Substitutions in a minibinder against an EF hand protein from Hexamita inflata

The surface covered by the binder consisted of largely nonpolar helix faces and adjoining loops, edged with acidic side chains, on an EF hand domain-containing protein from Hexamita inflata. The 77-residue binder met it mainly with its first helix, supported by the second. No experimental measurements were used, and all structures and binding effects were computational predictions.

Target sequence: MKQDIENYRSIFCAIDKDSDGKISSLELQDALQTLEVDIQIDTIAGMIDLVDRDHDAHLNLKEFIHFLYICENGRIDDYKSILFLASDDNYSMVINKQRFQYIMQKINLTMDDEEVLQTFKQYADKDDDTMSYDVFLEIVDEMERNK

Starting binder sequence: MKLTEEERERRERKRELKREIFKLQLNIGFLAALIFIEKRAGRKDGEVDEKLIEEYKKQIEELEAEKKKAKEELEKL

Co-folded model of the target and the binder:
């Protein structure tokens, strides 16, 4: 499955009924309902919140494209892949120390901040101080199994 | 002042349910987005894989039922 950005822009404009450059939770719910997909509004709001950088509970076009990046690269039944990709603003498939710390706080695996930073230091690429998607997923799976 | 063992167990169960609901919401939202992309973006030739969409819809129904049960238990605590 793949699409170019022009197709995504067209889809965004079709959902944005008010033409205010943003998609609300209700507009997205309506769009899904026309596809015969009934999703509770709090679930849709939660998905918007993952990429909502200005915290206005709406998706602008940039945030919508980020959401589609999550869809193209995420793994079904793997919430950690979704959180990683949500924090990857550059679509680079790597995260820095600050993003790793943020994700680990959202996961709430009873690790203190020092443990989180030592884990990042242990597994990050020494040259650019980043952790890859695959390494992140393996590490968090291991932590969950050992908790 | 110390919490009773019963109060500690109740608080722990609440935290566990909140995490479960969070994980379920992420998975449900992701599946809904996959359906949306398949219906709107489709394949290059414009064909839509309706079997895949129905599989995703079934998974959403199952996860929504799990989320509803978790929310109901959380409210009783």
């Amino acid at each position: 499955m793949k699409q170019d950005i022009e197709n995504y822009r067209s889809i965004f404009c079709a959902i944005d009924k008010d033409s205010d450059g943003k998609i609300s939770s209700l507009e997205l719910q309506d769009a899904l309902q026309t596809l015969e997909v009934d999703i509770q509004i709090d679930t849709i709001a939660g998905m918007i919140d993952l990429v909502d950088r200005d915290h206005d509970a709406h998706l602008n076009l940039k945030e919508f494209i980020h959401f589609l990046y999550i869809c193209e690269n995420g793994r079904i039944d793997d919430y950690k892949s979704i959180l990683f990709l949500a924090s990857d603003d550059n679509y680079s498939m790597v995260i820095n120390k600050q993003r790793f710390q943020y994700i680990m706080q959202k996961i709430n695996l009873t690790m203190d901040d020092e443990e989180v930073l030592q884990t990042f230091k242990q597994y990050a690429d020494k040259d650019d101080d980043t952790m890859s998607y695959d390494v992140f997923l393996e590490i968090v799976d291991e932590m969950e199994r050992n908790k | 002042m110390k919490l009773t063992e019963e109060e500690r167990e109740r608080r722990e169960r609440k935290r566990e349910l909140k995490r479960e609901i969070f994980k379920l919401q992420l998975n449900i939202g992701f599946l809904a987005a996959l359906i949306f992309i398949e219906k709107r973006a489709g394949r290059k030739d414009g064909e839509v894989d309706e079997k895949l969409i129905e599989e995703y819809k079934k998974q959403i129904e199952e996860l929504e039922a799990e989320k509803k049960k978790a929310k109901e238990e959380l409210e009783k605590l």

Trial 1 made F30Q in the first helix, where the phenylalanine lay against target C71, G74, R75, I76 and I82. Following this substitution, the complex was predicted to be more stable, and Q30 was kept. The glutamine still touched target C71 and I76 and formed hydrogen bonds to the backbone of C71 and G74. Its amide probably satisfied polar groups exposed where a target helix turned into a loop, which a phenyl ring could not do.

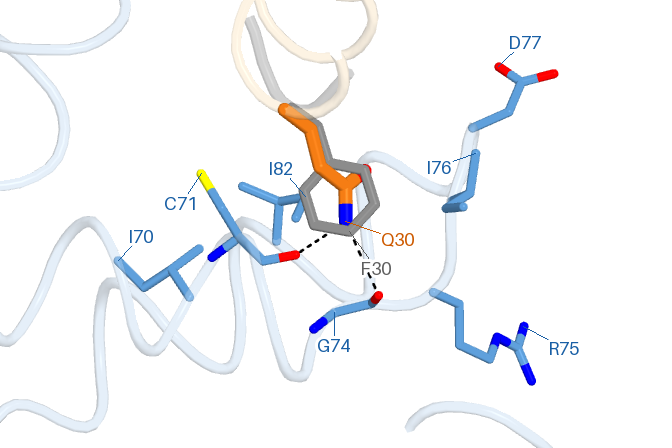
F30Q is shown near target C71, G74 and I76, with the old side chain gray, the new one orange and target residues blue. In every panel, a dashed line is a polar contact in that particular model; the text counts only contacts that most of the models share.

Trial 2 made F36I, replacing a first-helix ring that contacted target I11, I15, A31, L32 and L35. Incorporating it was predicted to boost affinity, and it was carried forward. The isoleucine retained only target I11 and L32. A smaller nonpolar side chain may have fitted more easily, but the contacts alone did not explain the gain.

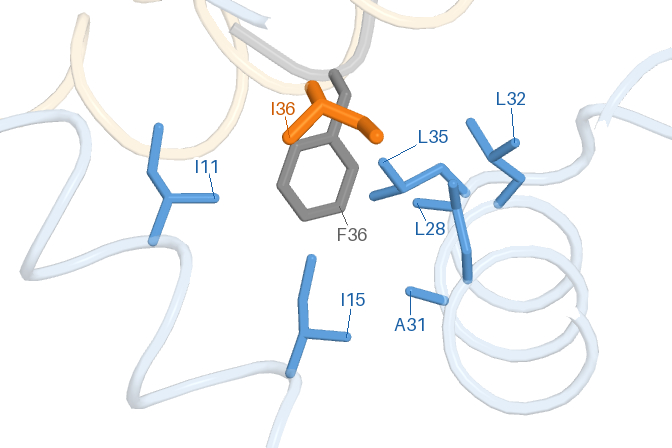
F36I is shown with target I11, I15, L32 and L35.

Trial 3 made E64K in the second helix, where the glutamate was hydrogen-bonded to the backbone of target Q40. Predicted affinity was maintained relative to the best design so far, and the substitution was not adopted. The lysine bonded to the backbone of target D38 instead, apparently an even exchange.

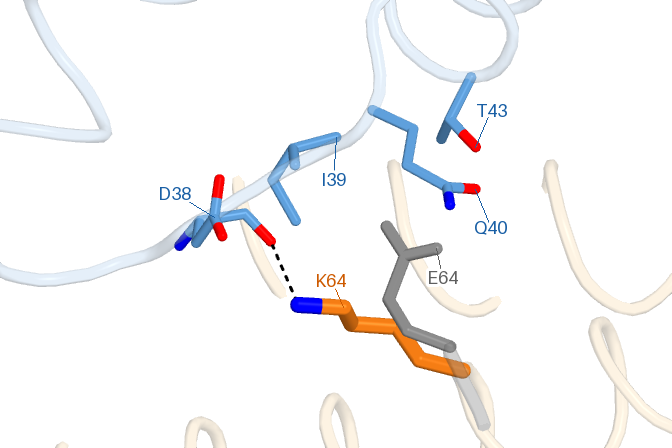
E64K is shown with target D38 and Q40.

Trial 4 combined F22V, Q25D and N27F in the first helix with E64K. Binder F22 had grazed target L83, Q25 had touched T43, N27 had hydrogen-bonded to D77, and E64 to the Q40 backbone. The modelled complex was more stable, and all four were kept. F27 spread across target D77, D78, Y79 and I82, D25 touched T43 and G46, K64 bonded to the D38 backbone, and V22 made no lasting contact. Burial of the new ring was a plausible cause, although only E64K had been tested alone, without effect.

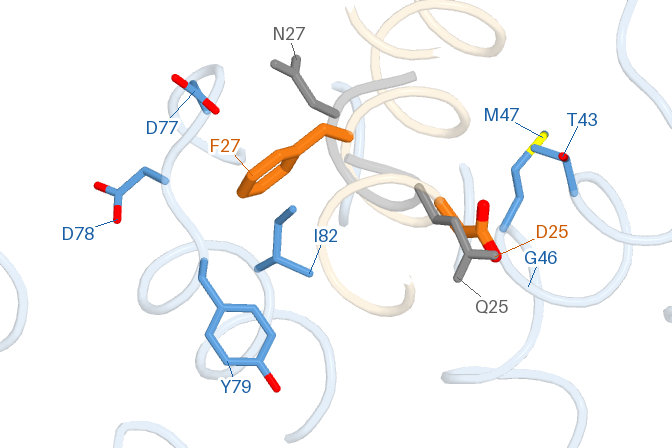
N27F and Q25D are shown with target T43, G46, D77, Y79 and I82.

Trial 5 made K68A at a second-helix position with no persistent target contact. It was not expected to alter affinity and was set aside. The alanine also stayed clear of the target, consistent with a position outside the interface.

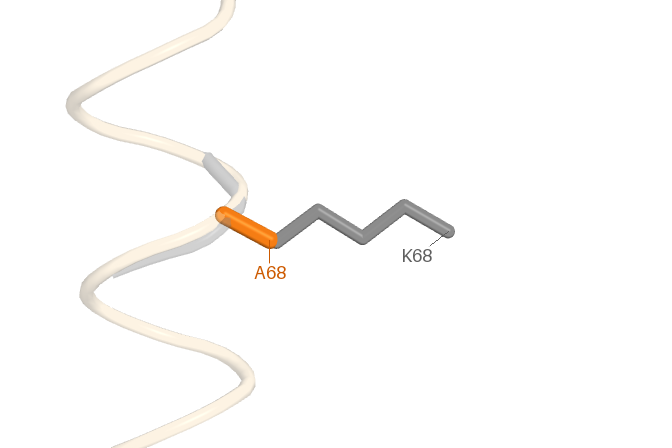
K68A is shown, with no target residue near enough to draw.

Trial 6 combined F27L, A32S, R40F and I60F. Binder F27 had covered target D77, D78, Y79 and I82, A32 had touched L32, R40 had touched I11, and I60 had brushed V37. Predicted affinity fell sharply, and the set was rejected. L27 lost target D78 and I82, and S32 placed a hydroxyl against nonpolar L32, while F40 added A14 and F60 covered V37, D38 and I39. The smaller leucine or the polar serine could have been costly, but neither was isolated.

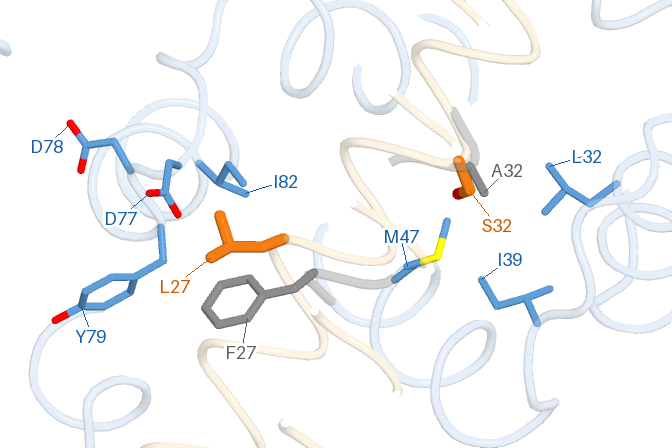
F27L and A32S are shown with target L32, D77, Y79 and I82.

Trial 7 made K39V, replacing a first-helix lysine that rested on target L35. The complex was computed to be equally stable, so K39 stayed. Valine kept the same contact, suggesting that it required only some hydrocarbon and no charge.

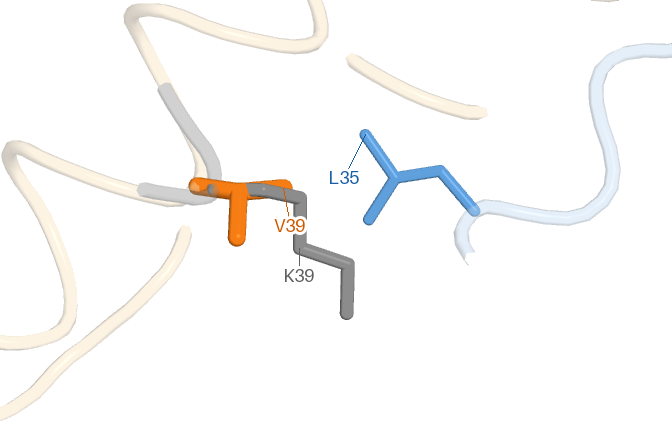
K39V is shown with target L35.

Trial 8 made I60L in the second helix, where the isoleucine only skimmed target V37. The substitution left predicted affinity unchanged and was not kept. Leucine sat more firmly on that valine, but binder I28 lost target I39 and binder K57 lost packing against E36, perhaps offsetting any benefit.

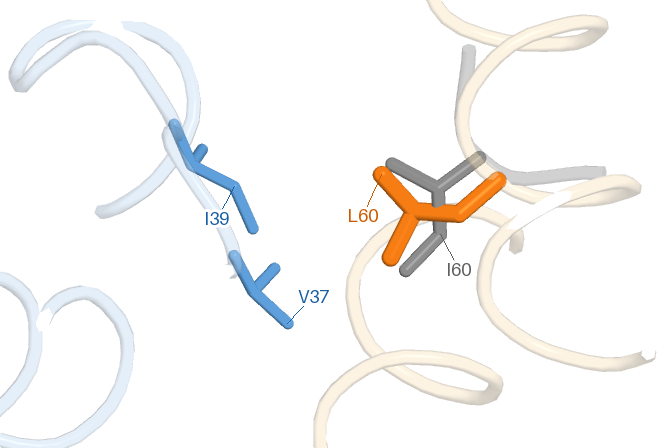
I60L is shown with target V37 and I39.

Trial 9 made Q30M, replacing the glutamine bonded to the backbone of target C71 and G74. Predicted affinity dropped far below that of the best design so far, and Q30 was retained. Methionine contacted target C71, G74, I76 and I82 but formed neither hydrogen bond. Together with the earlier phenylalanine, this suggested that nonpolar packing could not replace the amide here.

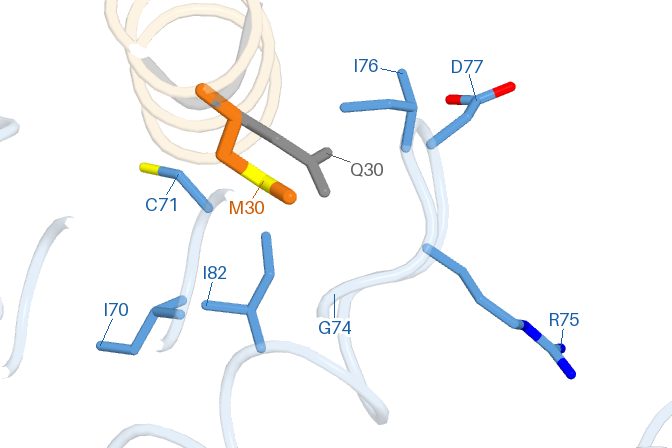
Q30M is shown with target C71, G74, I76 and I82.

Trial 10 made I37L in the first helix, where the isoleucine lay against target L68 and E72. The modelled complex was about as stable as before, and I37 stayed. Leucine traded target L68 for Y8 while keeping E72, so either shape seemed acceptable.

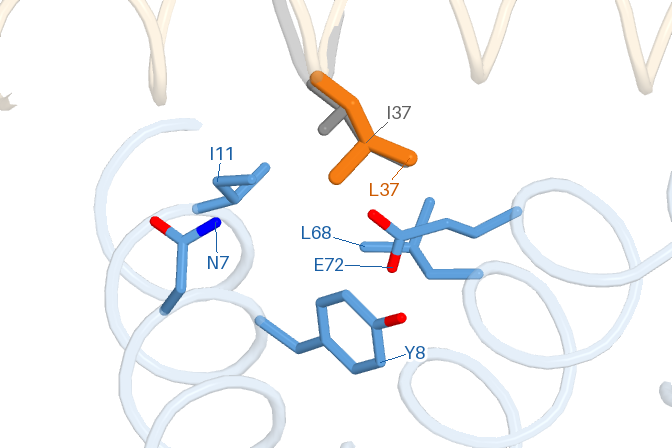
I37L is shown with target Y8, L68 and E72.

Trial 11 made Y56W in the second helix, where the tyrosine had marginal contact with target I76. Incorporating it was not predicted to change affinity, and it was dropped. Tryptophan found no regular partner on the target, and the lost contact had probably contributed little.

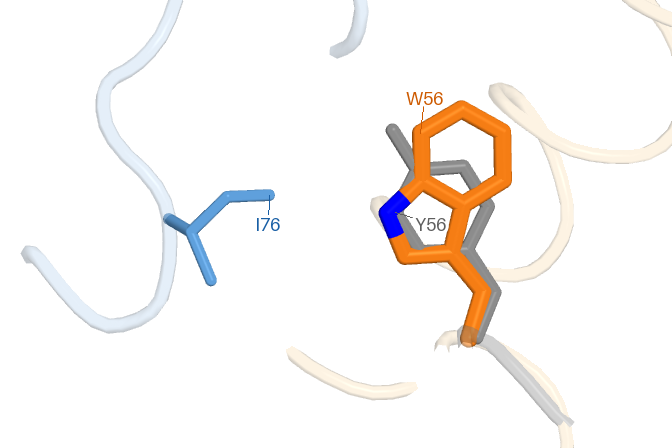
Y56W is shown with target I76.

Trial 12 combined L26F, I35V, R40F and K64R. Binder L26 had contacted target L50, Y79 and I82, I35 had touched L35 and V37, R40 had touched I11, and K64 had bonded to the D38 backbone. Computed affinity decreased, and none was kept. F26 shifted to target M47 and L50, V35 lost V37, F40 added A14, and R64 preserved the backbone bond. Poorer nonpolar fit at binder position 26 or 35 was a possible cause, though the effects could not be separated.

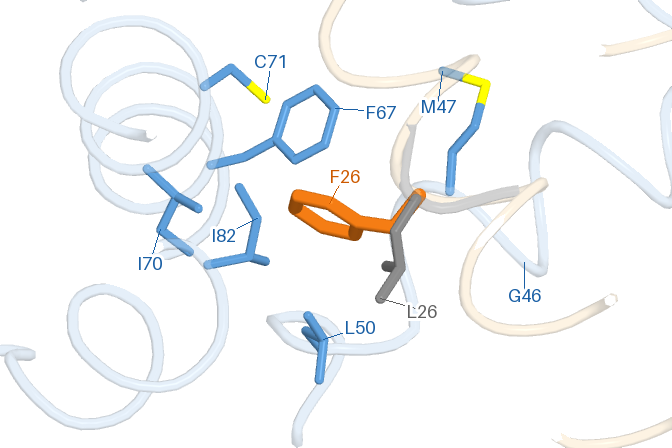
L26F is shown with target M47, L50 and I82.

Trial 13 combined K23T, A33G, L34M and K39M in the first helix. The original residues had touched, respectively, target Y79, F67 with C71, I76, and L35. The complex was predicted to be less stable, and the set was discarded. T23 and M39 kept their partners, M34 moved to target C71 and E72, and G33 only grazed F67, L68 and C71. Glycine removes a methyl group and tends to weaken helices, making it a reasonable but unproven suspect.

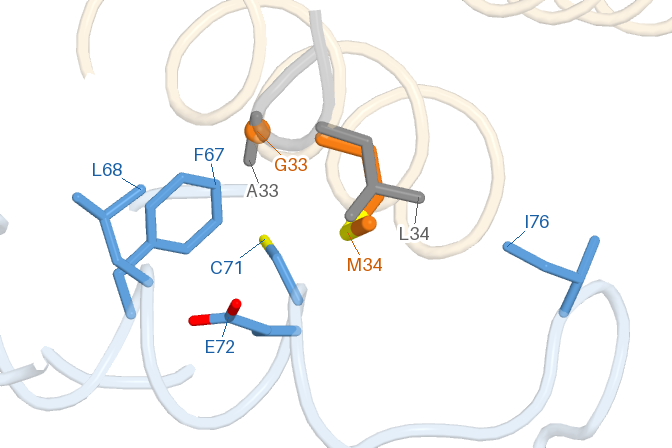
L34M and A33G are shown with target F67, C71, E72 and I76.

Trial 14 combined Q30M, A33E, L34G and K71D. Binder Q30 had bonded to the target backbone, A33 had touched target F67 and C71, L34 had touched I76, and K71 had formed a salt bridge with D42. The combination was predicted to reduce affinity greatly and was rejected. No reliable binding arrangement emerged, so new contacts could not be assigned. Q30M had already been damaging alone, and acids facing the target's nonpolar F67 and acidic D42, plus a helical glycine, may have added to the loss.

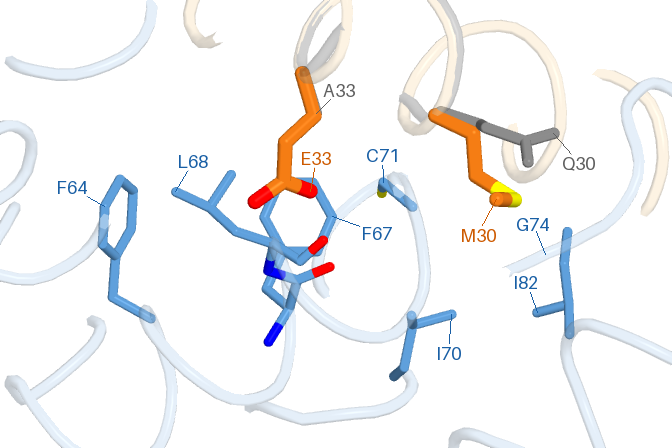
Q30M and A33E are shown near target F67, C71 and G74, with the variant laid onto the earlier design's pose.

Trial 15 made L31A in the first helix, where the leucine scarcely reached target I76. Predicted affinity held level with the best design so far, and L31 stayed. Alanine made no consistent contact and binder L34 lost target I76, while binder Q30 gained backbone hydrogen bonds to R75 and D77 and binder Q59 bonded to D77. These changes may have balanced out.

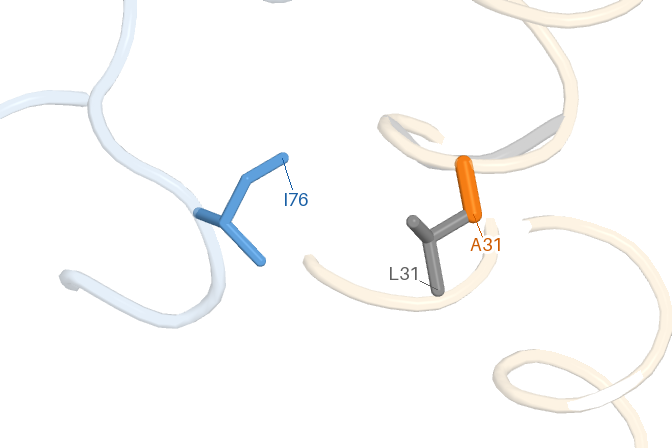
L31A is shown with target I76.

Trial 16 made A32I in the first helix, where the alanine touched target L32. The modelled complex was far less stable, and A32 was retained. Isoleucine reached target L32, I39 and M47, but binder D25, I28 and A33 lost their contacts with T43, I39 and F67, respectively. The added bulk probably wedged the helix away from the surface.

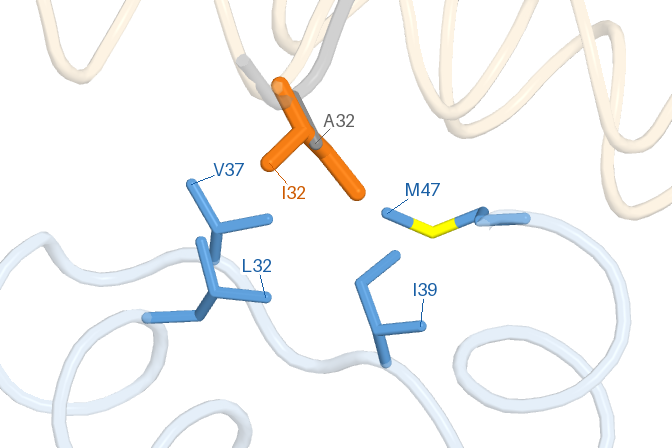
A32I is shown with target L32, I39 and M47.

The best design overall came from trial 4 and carried F22V, Q25D, N27F, F30Q, F36I and E64K. It was predicted to bind far better than the starting design, with a confidently modelled interface.

Final binder sequence: MKLTEEERERRERKRELKREIVKLDLFIGQLAALIIIEKRAGRKDGEVDEKLIEEYKKQIEELKAEKKKAKEELEKL

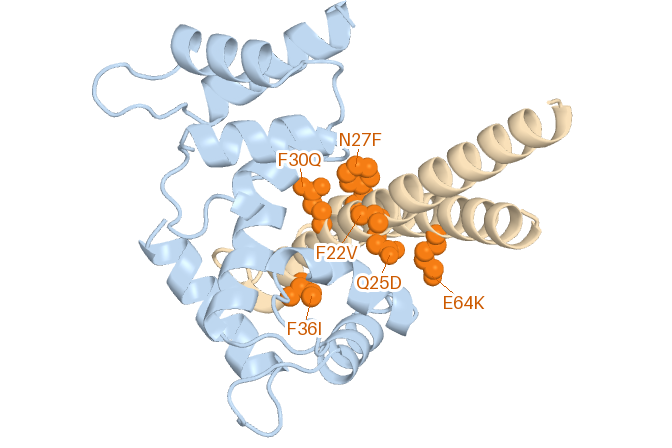
The final complex is shown with the target pale blue, the binder pale orange and side chains that differ from the start as orange spheres.

The predictions favored a largely nonpolar first helix with a polar anchor, binder Q30, bonded to the backbone of target C71 and G74. They also favored a small alanine at binder position 32, against target L32, and isoleucine over phenylalanine at 36, against target I11 and L32. Evidence from combined substitutions was weaker but supported binder F27 over target Y79 and I82, L26 against L50, and A33 against F67. On the second helix, binder K57, K67 and K71 paired with the acidic target residues E36 and D42, though none was tested alone. Binder positions 31, 37, 39, 56, 60, 64 and 68 tolerated the single substitutions tried. The predictions argued most clearly against a nonpolar side chain at binder position 30 and added bulk at 32, and more tentatively against glycine or a buried charge in the contacting helix.